# Designing a minibinder for a DUF2653 family protein

The target is a DUF2653 family protein.

Target sequence: MEKLIIPEQDIINALCVLVSRKERVEPEDVEVELLYDDVNGYHAEAFTNGSKQNLQTYHLIEALRSWLKDYLNIDPFAAGIQLQIDDEQGMVAVIH

Starting binder sequence: NPPNSVVIRGIEAYFEGELVTVTLEHDLDTEITEIIIGDKVYYAASPDDFIAVVLMKFEDKDSIEVLFEAYAILMKLVREVQ

Folding the sequences together gives this model.
Amino acid sequence: MEKLIIPEQDIINALCVLVSRKERVEPEDVEVELLYDDVNGYHAEAFTNGSKQNLQTYHLIEALRSWLKDYLNIDPFAAGIQLQIDDEQGMVAVIH
Amino acid sequence: NPPNSVVIRGIEAYFEGELVTVTLEHDLDTEITEIIIGDKVYYAASPDDFIAVVLMKFEDKDSIEVLFEAYAILMKLVREVQ
């Protein structure tokens, strides 16, 4: 099977969906900023209703597995998920 | 010949309400860790992916802690082989 690459906007969308379900708002009500630094690695900030929450790497991966299941109809546990920084595409997720 | 993988067997954990035996196997070439429960296999591509998979698949807090401890030992053994 070929390798699947999830682009940055889809990672953002997956997090918007994850946070919206937890906060009981619509995904379009969630703003997400993807971040990378040497201390925290891959992480994000989500903003809803004037509140900010921090999302650790494992939350990003959780959101991606839910996205695979719900939006791509792919078995979310049949492969590993690896986050990467691509010079041209930003943060991406590689499946396998 | 050096091994292609490092394995920890015999990890007891509750999975879907039943006590099961879990095996963790880390492939030294692909760097993917397999979480093996009978016929089921879950894949983790990194330490953070391992955390996410365990938290998504396991509910019992003590079982989660045991799996994290086993993973730490697994990764220590991986470093020692290299």

Every structure here is a prediction, and every binding outcome is inferred from those structures rather than measured.

## In and around the binder's first helix

What does E59S do to the starting design, which serves as the first template?

Predicted binding is essentially unchanged, so the template stays. Position 59 lies in a binder loop, where neither glutamate nor serine keeps up a contact with the target. Its negative charge appears dispensable.

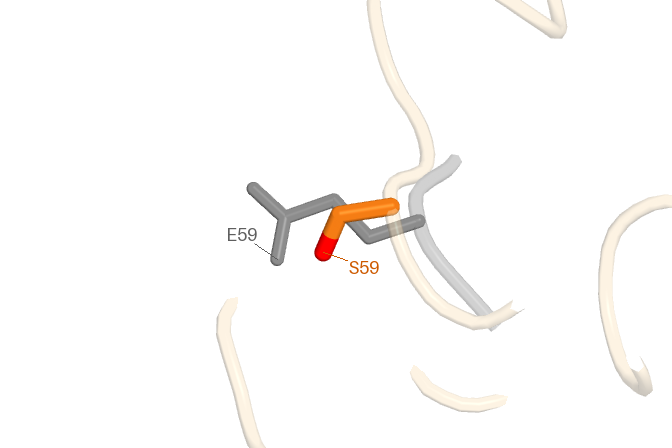
E59S, with no target residue near enough to draw; close-ups show the old side chain in gray, the new one in orange and any target residues in blue. In every panel, a dashed line is a polar contact in that particular model; the text follows the consensus of the predictions, so the two can differ.

How does a candidate with D49T, in the first helix, fare?

Its predicted affinity is far lower. The binder's D49 rests against target I61 and I81, forms a salt bridge with target R65 and hydrogen-bonds to the backbone of I81. With threonine, the binder cannot be placed reliably on the target. A neutral, branched side chain probably cannot replace a carboxylate that serves two polar partners at once.

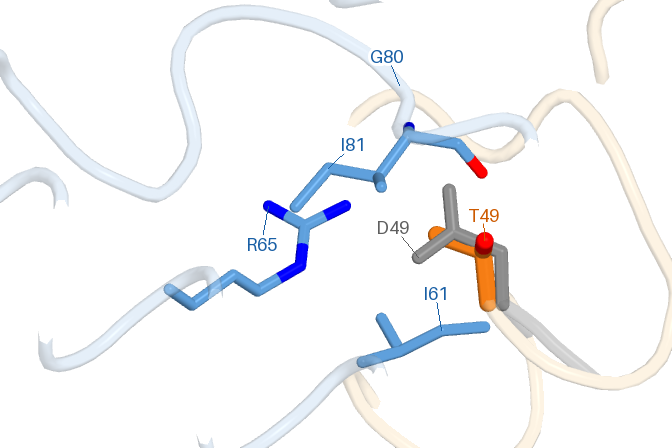
D49T laid onto the template's pose, with target I61, R65, G80 and I81.

What about D48E, one position earlier?

Predicted binding holds about level, and D48 stays. Aspartate and glutamate both lie against target T57. The change keeps the charge and adds one methylene group, for which there seems to be room but no reward.

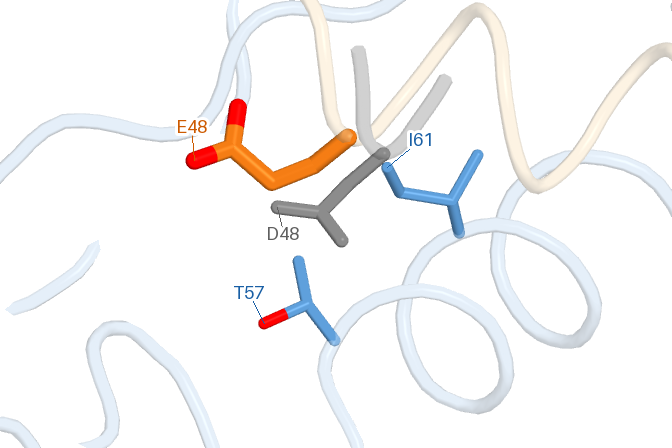
D48E beside target T57 and I61.

Farther along the helix, what follows from V53F?

This change is predicted to diminish binding. The binder's V53 touches target F77, whereas the phenylalanine candidate has no dependable modelled position. Two aromatic rings can pair well, but binder Y42, M56 and K57 already surround F77, so an added ring may crowd the site.

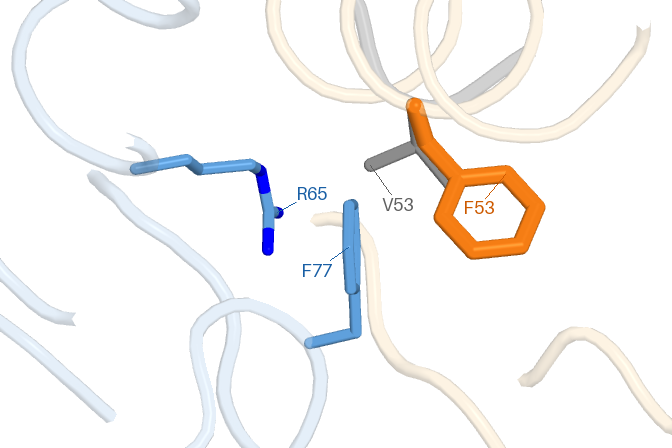
V53F with target R65 and F77.

## The binder's fifth strand and the adjoining loop

What happens with S46D, in the loop leading into the first helix?

Predicted binding is greatly improved, and this candidate becomes the template. Serine only grazes target I81, and aspartate only grazes target I81 and Q82, so direct contact explains little. Elsewhere, binder Y43 gains a backbone-to-backbone hydrogen bond with target F77, and binder A45 now meets target Q82. The carboxylate may favor a loop conformation that seats these neighbors better.

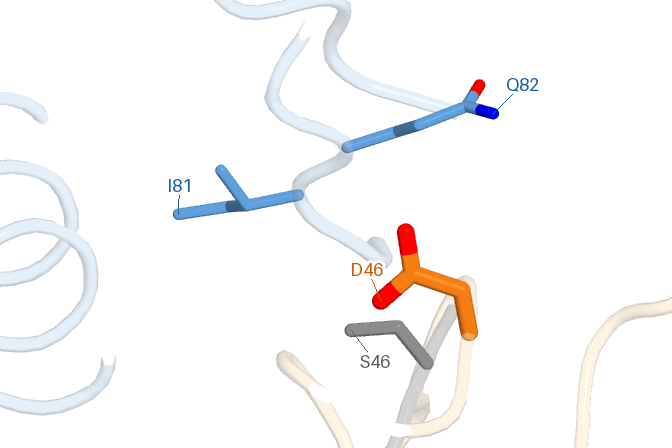
S46D near target I81 and Q82.

At the same position, what is the effect of D46A?

Predicted binding is sharply reduced, so D46 stays. The light touch on target I81 and Q82 disappears with alanine. That seems too little to explain so large a drop, which suggests that aspartate contributes through its charge or through the shape of the loop.

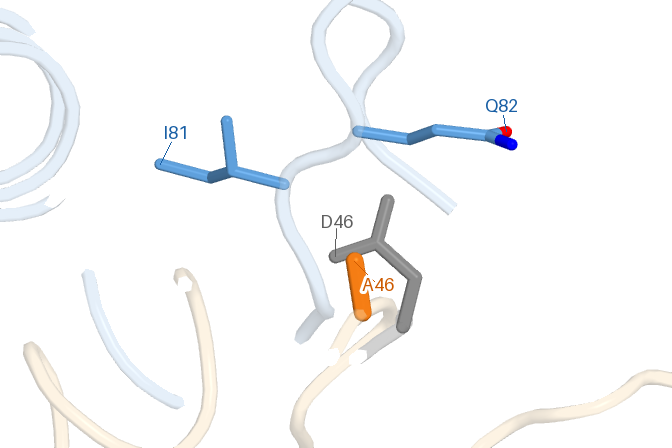
D46A near target I81 and Q82.

How does Y43R, in the fifth strand, compare with the template?

Predicted affinity is higher, and the change is carried forward. Like tyrosine, arginine uses its backbone to hydrogen-bond with target R65 and the backbone of target F77, while lying along target A78 and A79. It also adds a hydrogen bond to the backbone of A78. That bond need not be the cause: a flexible, positively charged side chain may simply suit this target loop better than a ring does.

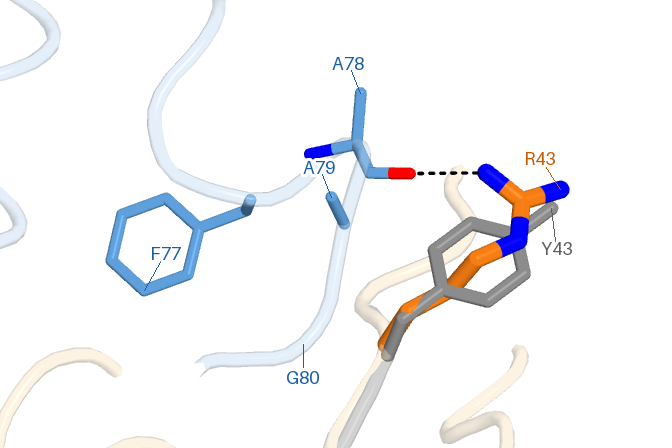
Y43R alongside target F77, A78, A79 and G80.

## The binder's helices

What does I73E do in the second helix?

It leaves predicted binding about where it was and is not adopted. Trading a hydrophobic side chain for a charged one is chemically drastic, but neither residue has a lasting contact with the target, which probably accounts for the indifference.

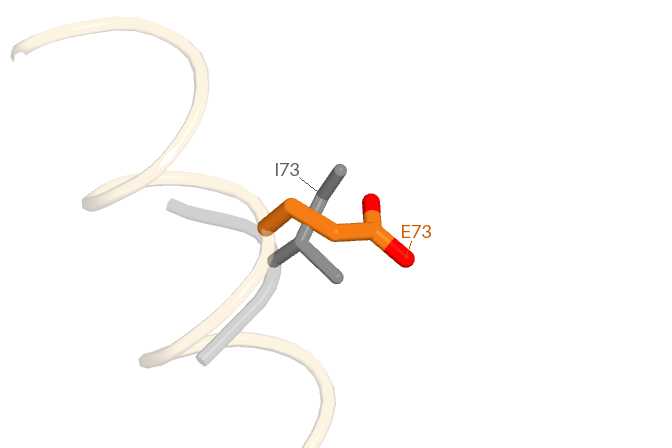
I73E, with no target residue close enough to show.

Back in the first helix, how does A52M turn out?

It is predicted to diminish binding severely. The binder's A52 sits against Y58 and I61 on a target helix, and with methionine the prediction fails to settle on a bound arrangement. The likely reason is space: a methyl group fits between closely packed helices, while a long side chain would push them apart.

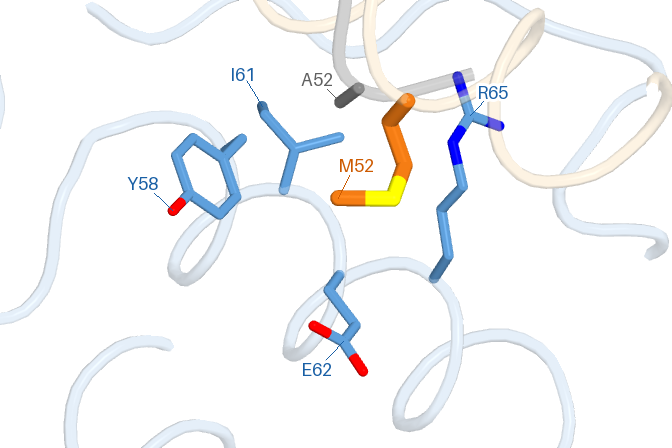
A52M with target Y58, I61, E62 and R65.

What comes of the pair P2N + K57I?

Together they are predicted to boost binding, and both enter the template. Binder position 2, in a loop, has no persistent target contact before or after. Position 57, in the first helix, meets target F77 as either lysine or isoleucine. A hydrophobic isoleucine is plausibly the better partner for that ring, but neither change is tested alone, so the credit belongs to the pair.

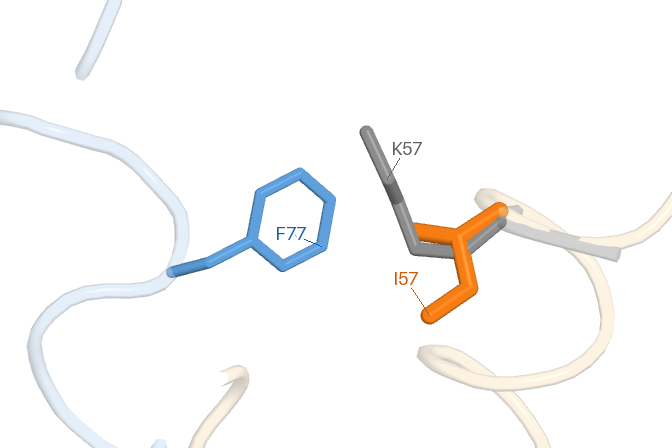
K57I beside target F77.

How does the template respond to L55A, also in the first helix?

Predicted binding is reduced, and leucine is retained. The binder's L55 leans on target Y58, a contact that alanine does not maintain. The shorter side chain presumably leaves part of the aromatic ring uncovered and gives up useful hydrophobic packing.

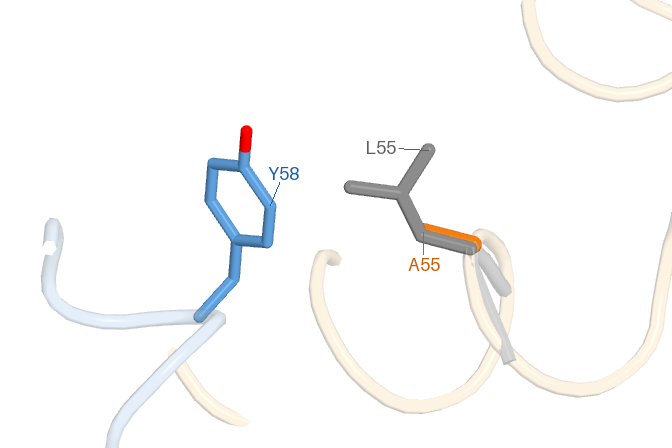
L55A beside target Y58.

## Across the binder's strands, loops and first helix

What is the result of E16D + R43K?

Predicted affinity is about the same, and the template stands. Binder loop position 16 makes no regular contact with the target as either acid. Lysine at 43 keeps the backbone hydrogen bonds to target R65 and F77 and the packing against target A78 and A79, but loses the hydrogen bond to the A78 backbone. Unless the two changes offset each other, that bond matters little and either long, positive side chain will serve.

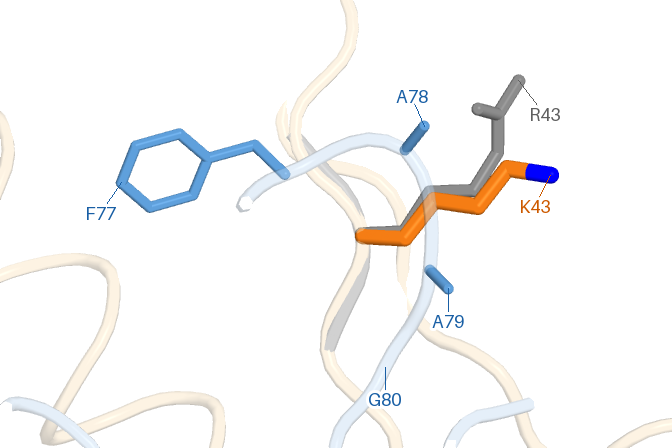
R43K alongside target F77, A78, A79 and G80.

Where does D46G leave the design?

Predicted affinity is much lower. Glycine gives up the faint contacts with target I81 and Q82, and the neighboring binder A45 loses its packing against both. Contacts appear between binder I51 and target Y58 and between binder V53 and target R65, but evidently do not compensate. Since serine, alanine and glycine all trail aspartate, the carboxylate itself probably helps position this loop.

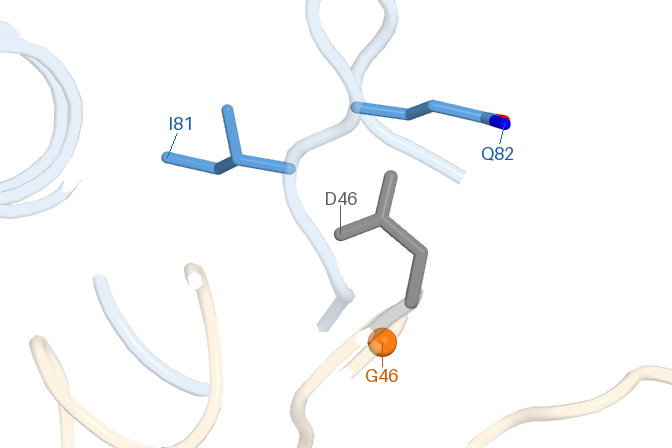
D46G near target I81 and Q82.

What does the charge reversal E34K, in the fourth strand, bring?

It makes no appreciable difference to predicted binding, so E34 stays. Neither side chain engages the target consistently. Binder R43 loses its hydrogen bond to the backbone of target A78 in this candidate, a further sign that the bond is optional.

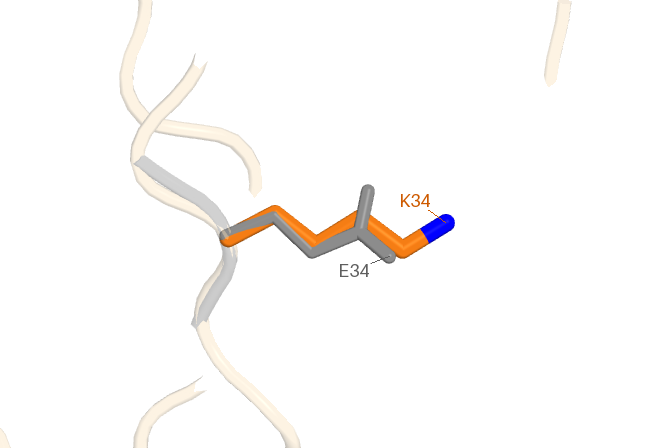
E34K, with no target residue within drawing range.

How does a candidate carrying A44S + D49M perform?

Predicted binding is greatly reduced. In the template, A44 of the fifth strand only brushes target G80, while D49 makes the salt bridge to target R65 and the hydrogen bond to the target I81 backbone. The candidate yields no trustworthy model of the complex. Methionine can make neither polar interaction, and the D49T result makes it the likelier cause, although a contribution from A44S cannot be excluded.

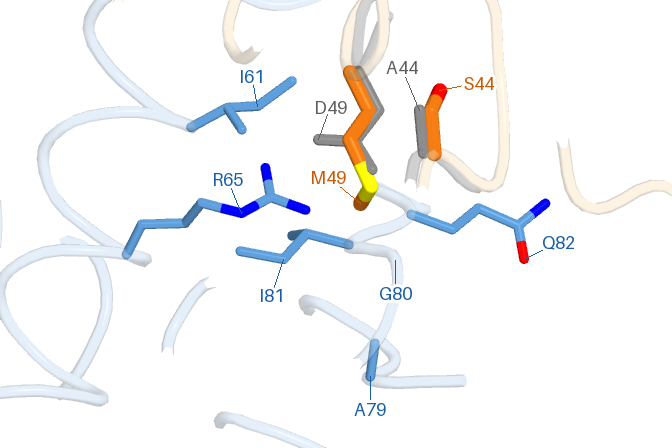
A44S + D49M laid onto the template's pose, with target I61, R65, A79, G80, I81 and Q82.

What happens when the template takes A45R + L55V?

The pair is predicted to diminish binding strongly and is not kept. Binder A45 nestles against target G80, I81 and Q82, and binder L55 covers target Y58. After the changes, the binder's placement is too uncertain to read contacts from. Arginine may be too bulky for the loop site and valine too short to reach Y58, but their effects cannot be separated.

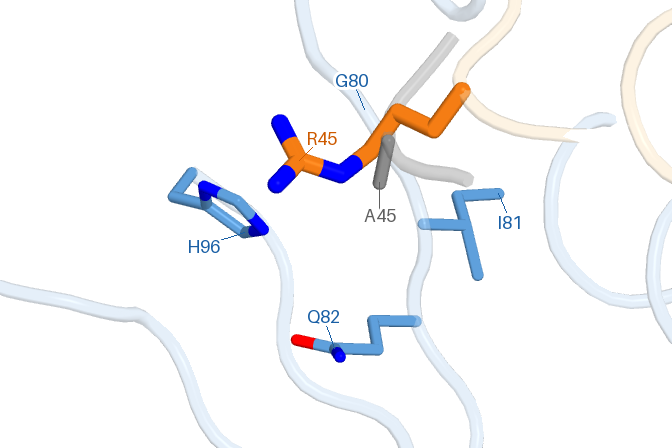
A45R with target G80, I81, Q82 and H96.

## The whole interface

The best design carries P2N + Y43R + S46D + K57I. Its predicted affinity is far higher than that of the starting design, and its interface is modelled with confidence.

Final binder sequence: NNPNSVVIRGIEAYFEGELVTVTLEHDLDTEITEIIIGDKVYRAADPDDFIAVVLMIFEDKDSIEVLFEAYAILMKLVREVQ

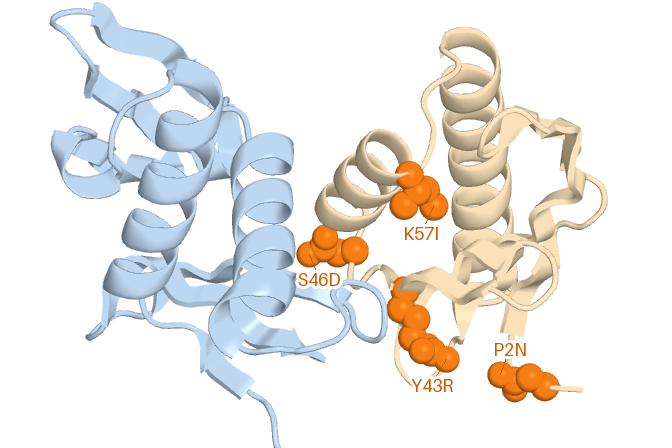
The final complex, with the target in pale blue, the binder in pale orange and the side chains that differ from the start as orange spheres.

The predictions favor a binder with aspartate at both 49 and 46. D49 links target R65 to the backbone of target I81, while D46 appears to act indirectly, helping binder A45 lie against target G80, I81 and Q82. At binder position 43, the backbone supplies hydrogen bonds to target R65 and F77, and the preferred side chain is long and positive: arginine, or apparently lysine.

Around these polar contacts, the predictions favor hydrophobic side chains of fitting size. The binder's small A52 meets target Y58 and I61, and its longer L55 reaches Y58. Binder Y42, V53, M56 and I57 gather around target F77, although Y42 and M56 are never varied and I57 arrives as part of a pair. Either acid serves at binder position 48, opposite target T57.

To preserve predicted binding, avoid replacing the binder's D46 or D49, adding bulk at 52 or 53 and possibly 45, or shortening L55. Little is expected from changes at binder positions 16, 34, 59 and 73, which make no sustained contact with the target.